Scientist: The target is a CdiI immunity protein domain-containing protein: MGASIFFRRDETIEKPEDRLTSAFIHSSYWDALGDLLDAVFLPDYPQLHEIIKSEEGEYLKFYSFIELDKADFNHAVKLIRDYIAKQQNPTKWQQMANVVWEDVAKPYIIQDKRYQPD

The starting design is a 91-residue minibinder: MSEEEEFEEAIKKVQYLFYLKMKEFLKKIEKSKSKDDKLNKKYGKYPDNPAETLKKLIEIMKKRVDDSPATKKAYNNFKFFAEKKIKELEQ

Folding the sequences together gives this model.
């Protein structure tokens, strides 16, 4: 069983489902990523949390970066990166989320036209 | 990735596209409601009914469901979410 992360949509592509840049991952890894998104965003950035991990996405089994404007996109990416870098002895659950971020999400993030590091 | 996983992924993509269409439609309702509020102040006649508009969206999207199992499942999941929002609006 799996769940999705949506990164980007390209409206120039004719077939609607081909417009979406996404990953489909095992639900355990998806749940671990969800807990990371909670830890990063809920304390101080609930608006970013609601866009990325919406109530609707929890029912439909997706997280999405598509609706972030350029400023919010780069802010969210920086917050996730900085949170992971500050982890001292990540638990197994945290390690699963970190693998998804580093190995699955980040390759799409750094190719995104919104992406503007530092 | 197995054939079952590819099918699940396709379902998720269709569900997300329906979700985006629903959000776009709700934004148009909110924008139109603000515009109708100005007209209603001047003329006093046409309150917007977001719950009824969502019901019409369900009907419109149902007509786009083909015989594909992926599209049918995505529509059913979207309908469930939309009906929950309709109940909220009617309370």
């Amino acid at each position: 069983m799996g769940a999705s992360i949506f990164f980007r949509r390209d409206e120039t592509i004719e077939k609607p489902e081909d417009r979406l840049t996404s990953a489909f991952i095992h639900s355990s890894y998806w749940d671990a990523l969800g807990d990371l998104l909670d830890a990063v965003f809920l304390p101080d950035y609930p608006q970013l949390h609601e866009i990325i991990k919406s109530e609707e996405g929890e029912y439909l089994k997706f997280y999405s970066f598509i609706e972030l404007d350029k400023a919010d996109f780069n802010h969210a990416v920086k917050l996730i990166r900085d949170y992971i870098a500050k982890q001292q002895n990540p638990t197994k659950w945290q390690q699963m989320a970190n693998v998804v971020w580093e190995d699955v999400a980040k390759p799409y993030i750094i190719q995104d036209k919104r992406y503007q590091p530092d | 990735m197995s054939e079952e996983e590819e099918f699940e992924e396709a379902i998720k993509k269709v569900q997300y596209l329906f979700y985006l269409k629903m959000k776009e439609f709700l934004k148009k309702i909110e924008k139109s409601k603000s515009k109708d509020d100005k007209l209603n102040k001047k003329y006093g006649k046409y309150p917007d009914n977001p719950a009824e508009t969502l019901k019409k969206l369900i009907e419109i999207m149902k007509k786009r469901v083909d015989d594909s199992p992926a599209t049918k499942k995505a529509y059913n999941n979207f309908k469930f979410f939309a009906e929950k929002k309709i109940k909220e609006l009617e309370q």

Where do they meet?

Colleague: The structures and binding effects here are all inferred by computation, not observed. The binder's first helix lies across target strands carrying F6, L20, F24, F62 and S64, a largely hydrophobic surface, and reaches E67 in a target loop. The binder's fourth helix meets a target helix bearing E56, Y59 and L60.

Scientist: The starting design is our incumbent, then. Its E9, in the first helix, rests against target F24. Does the E9L candidate gain or lose affinity?

Colleague: It is predicted to lose affinity. No reliable bound arrangement emerges, so contacts can't explain the loss, but a greasier side chain beside an aromatic ring is no automatic gain.

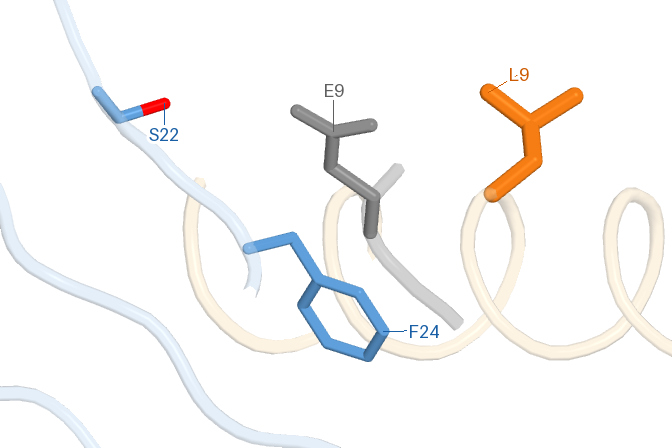
E9L near target S22 and F24, with the old side chain gray, the new one orange and target residues blue. Here and below, any dashes link polar atoms that lie close in one sampled model; some don't hold up in repeat predictions, and the text doesn't count them.

Scientist: In the same helix, E5 grazes target F24, while Y16 nestles among target F6, L20, F62, S64 and I66 and hydrogen-bonds to S64. Is binding impaired by E5D+Y16Q?

Colleague: Yes, predicted binding is impaired, and the candidate has no dependable placement. I suspect the removal of a ring from that hydrophobic pocket, though the two changes aren't separated.

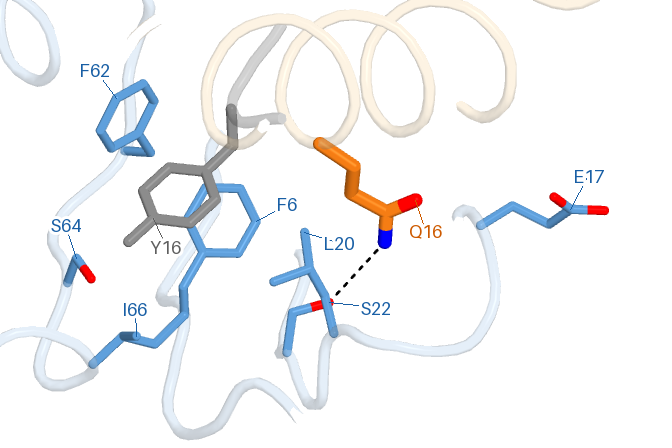
Y16Q among target residues including F6, L20, F62, S64 and I66.

Scientist: Back to binder E9, on target F24. Does the binder do better with E9A?

Colleague: No, modelled binding is about the same, so the incumbent stays. Alanine still touches F24, although binder K12 loses its hydrogen bond to the backbone of target L60. The carboxylate seems dispensable in this setting.

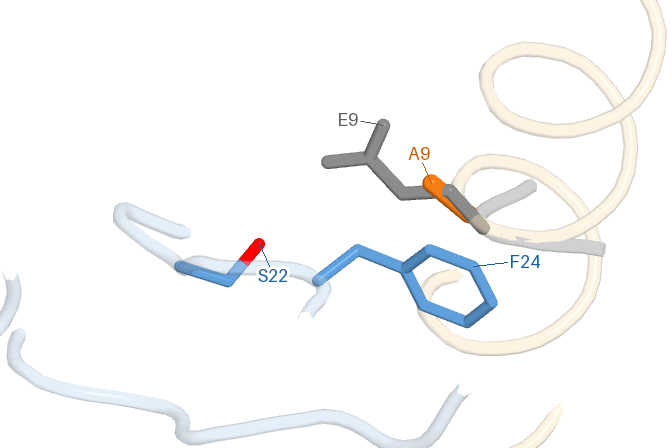
E9A beside target S22 and F24.

Scientist: Is binding worse or better with Y16W, which enlarges the binder's ring in the pocket around target F6 and F62?

Colleague: Worse, by prediction. There is no trustworthy pose to inspect, but tryptophan's double ring may be too bulky for the space.

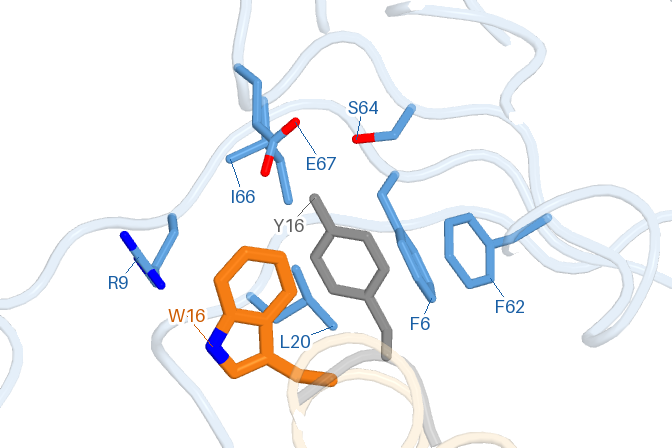
Y16W with target F6, L20, F62, S64 and I66.

Scientist: Y16F keeps the binder's ring but drops the hydroxyl that bonds to target S64. Would you expect poorer, stronger or comparable binding?

Colleague: Comparable, as computed, and the incumbent keeps tyrosine. Phenylalanine touches the same pocket residues without the S64 bond, and binder K12 loses its bond to target L60. That suggests the ring matters more than the hydroxyl.

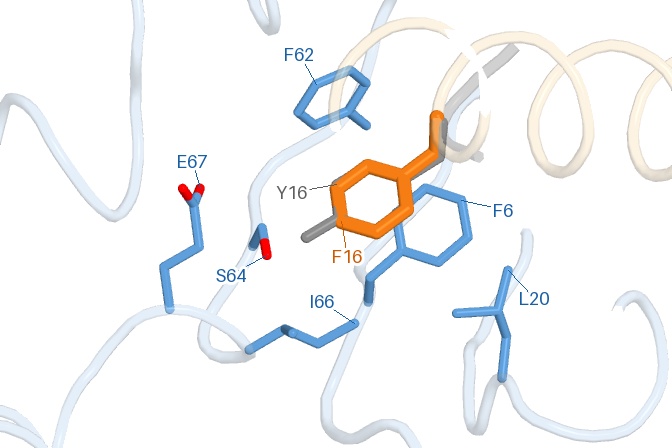
Y16F with target F6, L20, F62, S64 and I66.

Scientist: Next door, binder L17 leans on target P16 and L20. Does L17G outperform the incumbent?

Colleague: No, it is predicted to underperform, with no settled binding geometry. Glycine removes the packing side chain and tends to loosen helices, and either could hurt.

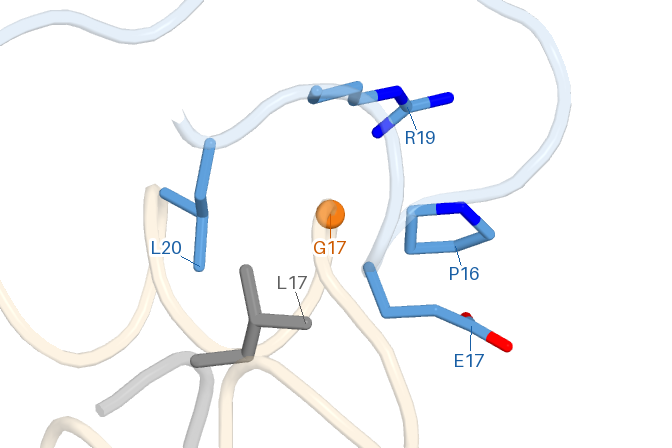
L17G overlaid on the incumbent's pose, near target P16, E17, R19 and L20.

Scientist: Y16V puts a small, branched hydrophobe where the binder's tyrosine fills the target pocket. Tell me whether it gains or loses affinity.

Colleague: It loses predicted affinity, and its placement is uncertain. Valine probably can't reach as far as a six-membered ring, and it suits helices poorly.

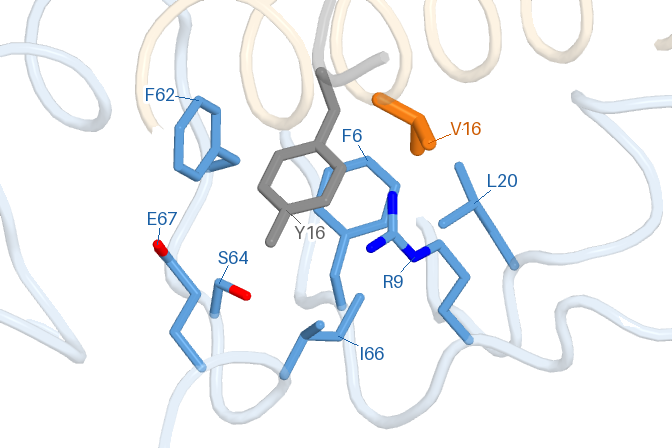
Y16V overlaid on the incumbent's pose, among target F6, L20, F62, S64 and I66.

Scientist: Binder K12, in the first helix, touches target F24 and hydrogen-bonds to the backbone of target L60. Does K12H impair binding?

Colleague: Not at all; predicted binding is enhanced, and this becomes the incumbent. Histidine trades the L60 bond for one to target S4 and sits against target A3, F24 and K61. Binder E5 also settles onto F24, while binder E8 reaches target M1 and bonds to the backbone of target G2. The compact, polar ring may seat this end of the helix more snugly.

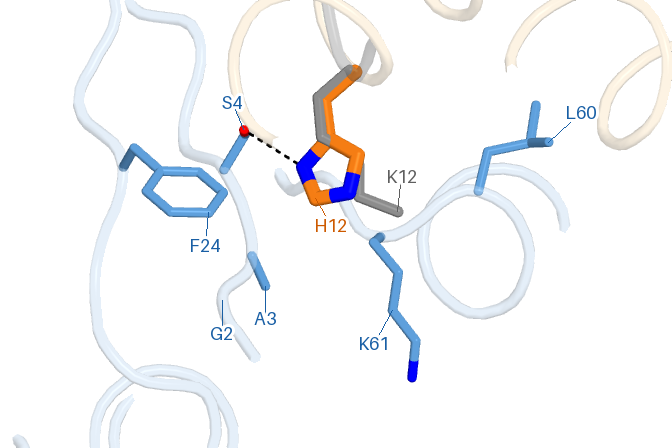
K12H with target G2, A3, S4, F24, L60 and K61.

Scientist: In the binder's fourth helix, F80 lies against target Y59. Is binding better with F80E?

Colleague: Yes, far better in the prediction, so E80 is carried forward with H12. Glutamate only brushes Y59, but binder M22 now meets target E56, and binder F81 meets target E55. Perhaps the bulky phenylalanine was keeping its neighbours from fitting well.

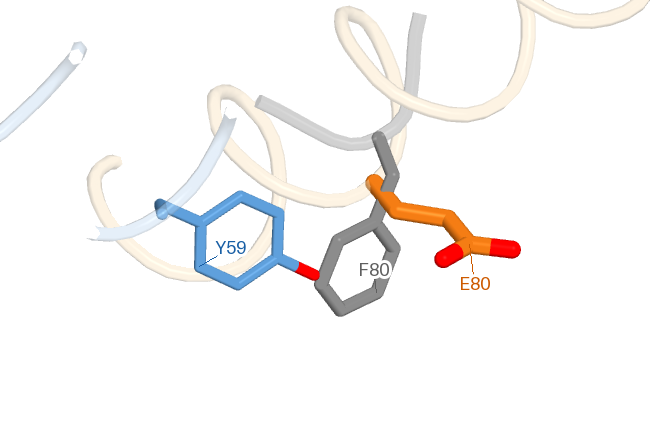
F80E beside target Y59.

Scientist: Binder E9 still contacts target F24 in this incumbent. Is binding worse or better with E9A here?

Colleague: Far worse, as modelled. Alanine keeps the F24 contact, while binder F81 loses target E55, which hardly explains so large a drop. A change that looks neutral in one sequence needn't be neutral in another.

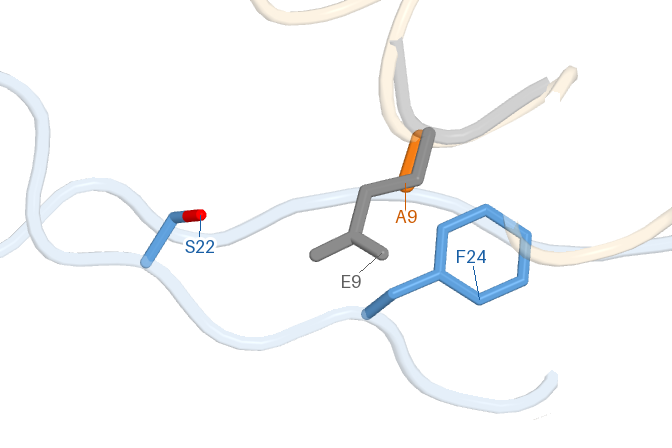
E9A near target S22 and F24.

Scientist: E9A+E80P pairs that change beside target F24 with replacing the binder glutamate that skims target Y59. What is your opinion of it against the incumbent?

Colleague: It is expected to bind more strongly, and both changes are kept. A9 still touches F24, and P80 has no lasting target contact. Binder F81 exchanges target E55 for L60, binder M22 leaves target E56, and binder K85 loses a salt bridge to E55. Since E9A alone fares so badly, proline makes the difference in this pairing, possibly by reshaping the fourth helix. That doesn't show that alanine helps.

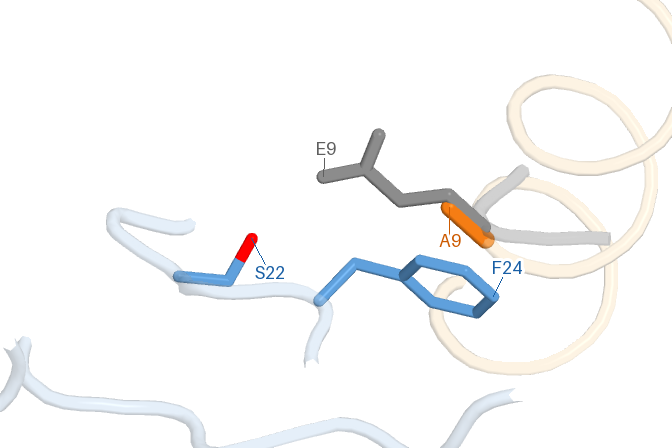
The E9A change of the pair, with target S22 and F24.

Scientist: T53, in the binder's third helix, makes no consistent contact with the target. Does T53A outperform the incumbent?

Colleague: Yes, it is predicted to, and it takes over. Alanine makes no consistent contact either, so the interface offers no explanation. Its preference for helices might steady the binder's fold.

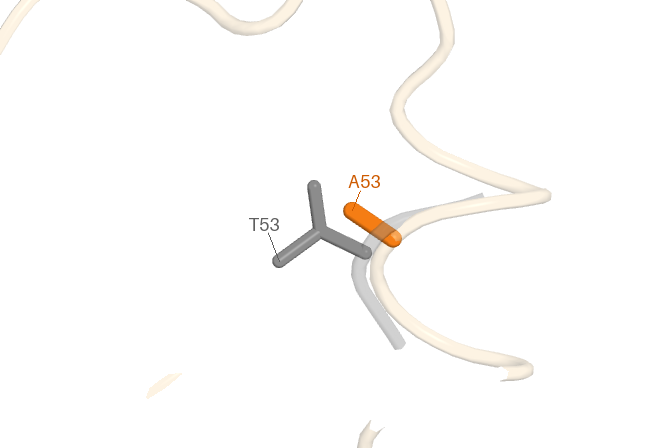
T53A, with no target residue close enough to draw.

Scientist: F78, in the binder's fourth helix, just grazes target L60. Does F78L gain or lose affinity?

Colleague: It loses a great deal of predicted affinity. Leucine sits more firmly on L60, and binder E8 gains a bond to the backbone of target G2, but binder F81 leaves L60 and binder K23 no longer packs against target E67. The phenylalanine may support the helix arrangement that positions those residues.

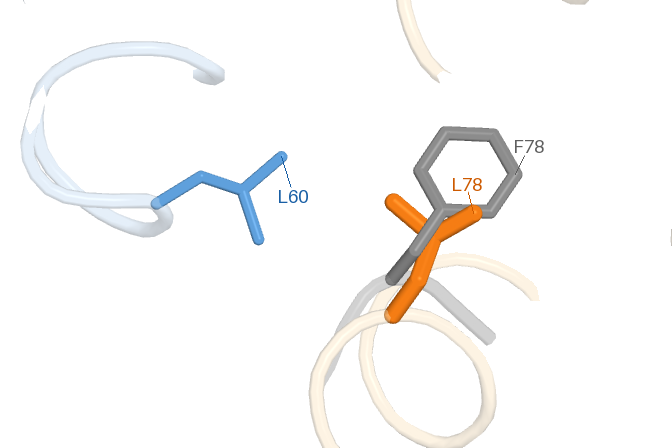
F78L beside target L60.

Scientist: Binder Y16 still occupies the target pocket and bonds to S64. Is binding impaired by Y16R?

Colleague: Yes, severely, according to the prediction, which yields no convincing complex. Burying a charge among the target's phenylalanines, leucine and isoleucine is probably costly.

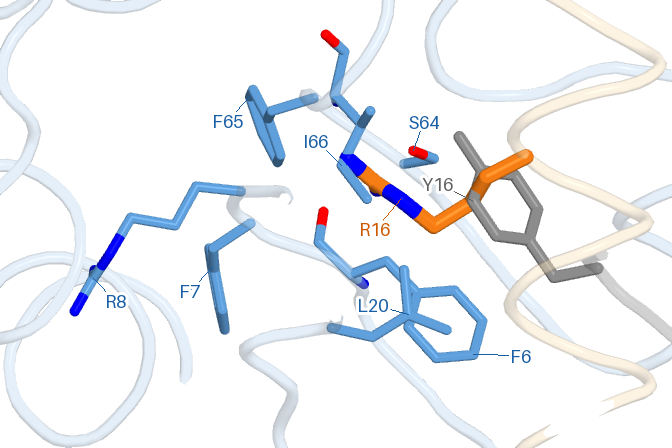
Y16R overlaid on the incumbent's pose, near target residues including F6, L20, S64 and I66.

Scientist: K23, in the binder's first helix, lies against target E67 and forms a salt bridge with it. Does the binder do better with K23R?

Colleague: No, computed binding is far worse. Arginine keeps both interactions. Binder E8, M22 and F78 gain contacts with target G2, E56 and L60 respectively, while binder F81 loses L60. The contacts don't clearly account for the drop, though the broader charged group might shift how the binder sits.

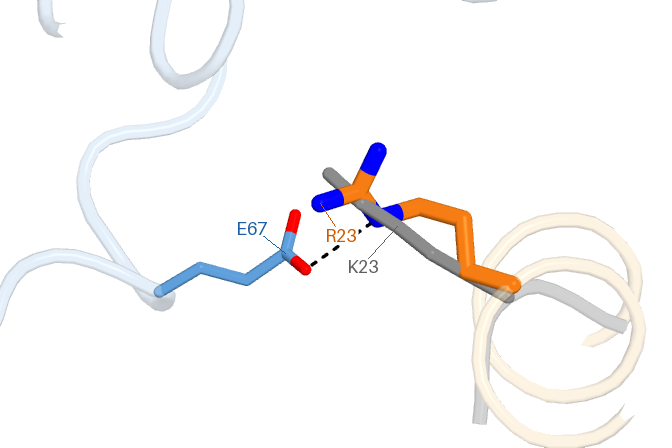
K23R beside target E67.

Scientist: Near the start of that helix, E5 rests on target F24. Is binding worse or better with E5V?

Colleague: Worse, in the model. Valine still touches F24, but the binder's own M1 no longer does. A side chain branched so near the backbone may unsettle the start of the helix.

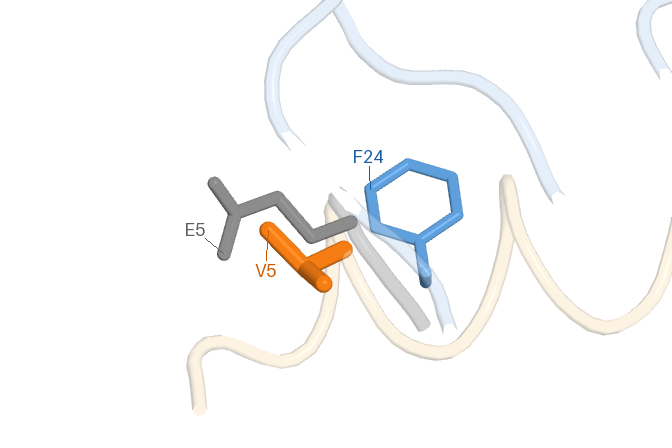
E5V beside target F24.

Scientist: Also in the first helix, Q15 touches target L60 and hydrogen-bonds to its backbone, while L17 contacts target P16, E17 and L20. How do you judge Q15A+L17Y against the incumbent?

Colleague: It is predicted to bind far more poorly. A15 keeps the L60 contact without the bond, and Y17 bonds to the backbone of P16 but packs only against L20. Binder M22, F78 and K85 pick up target E56, L60 and E55 respectively, while binder F81 loses L60. Either the missing glutamine bond or the larger residue at 17 could be responsible.

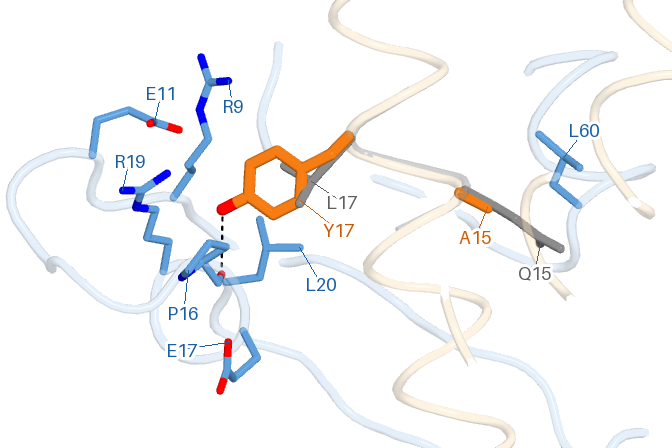
Q15A+L17Y with target residues including P16, E17, L20 and L60.

Scientist: Which design comes out best overall?

Colleague: The one carrying E9A+K12H+T53A+F80P relative to the start. It is predicted to bind far better than the starting design, with a confidently modelled interface: MSEEEEFEAAIHKVQYLFYLKMKEFLKKIEKSKSKDDKLNKKYGKYPDNPAEALKKLIEIMKKRVDDSPATKKAYNNFKPFAEKKIKELEQ

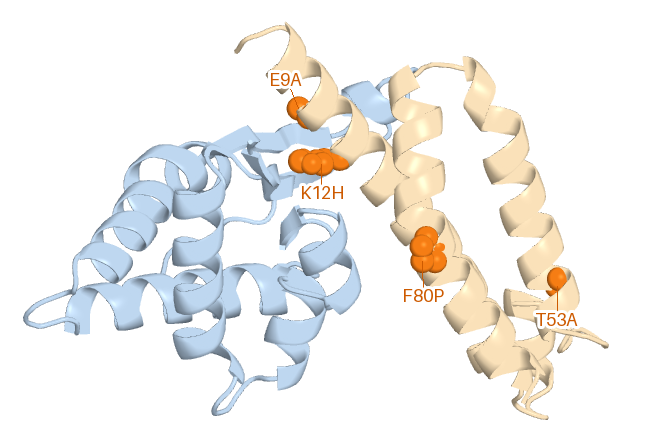
The whole final complex, with the target pale blue, the binder pale orange and side chains that differ from the start as orange spheres.

Scientist: So what does this target want from a binder?

Colleague: The predictions favor a helix laid across the target's strands, with a six-membered aromatic ring at binder position 16 in the pocket of target F6, L20, F62, S64 and I66. Tyrosine or phenylalanine serves there, whereas tryptophan, valine and arginine fare worse. Around it, they favor histidine at 12 for target S4 and F24, leucine at 17 for target P16 and L20, glutamate over valine at 5, and lysine over arginine at 23 for target E67. Binder Q15 bonds to the backbone of target L60, though its contribution isn't isolated.

Elsewhere in the binder, they favor alanine at 53, phenylalanine at 78, and replacing the phenylalanine at 80 with glutamate or, alongside A9, proline. Binder F81 then covers target E56, Y59 and L60, and its L60 contact disappears in several of the large predicted losses. They argue against glycine at 17 and leucine at 9, and against assuming that alanine at 9, or any mild-looking change, is harmless in every setting.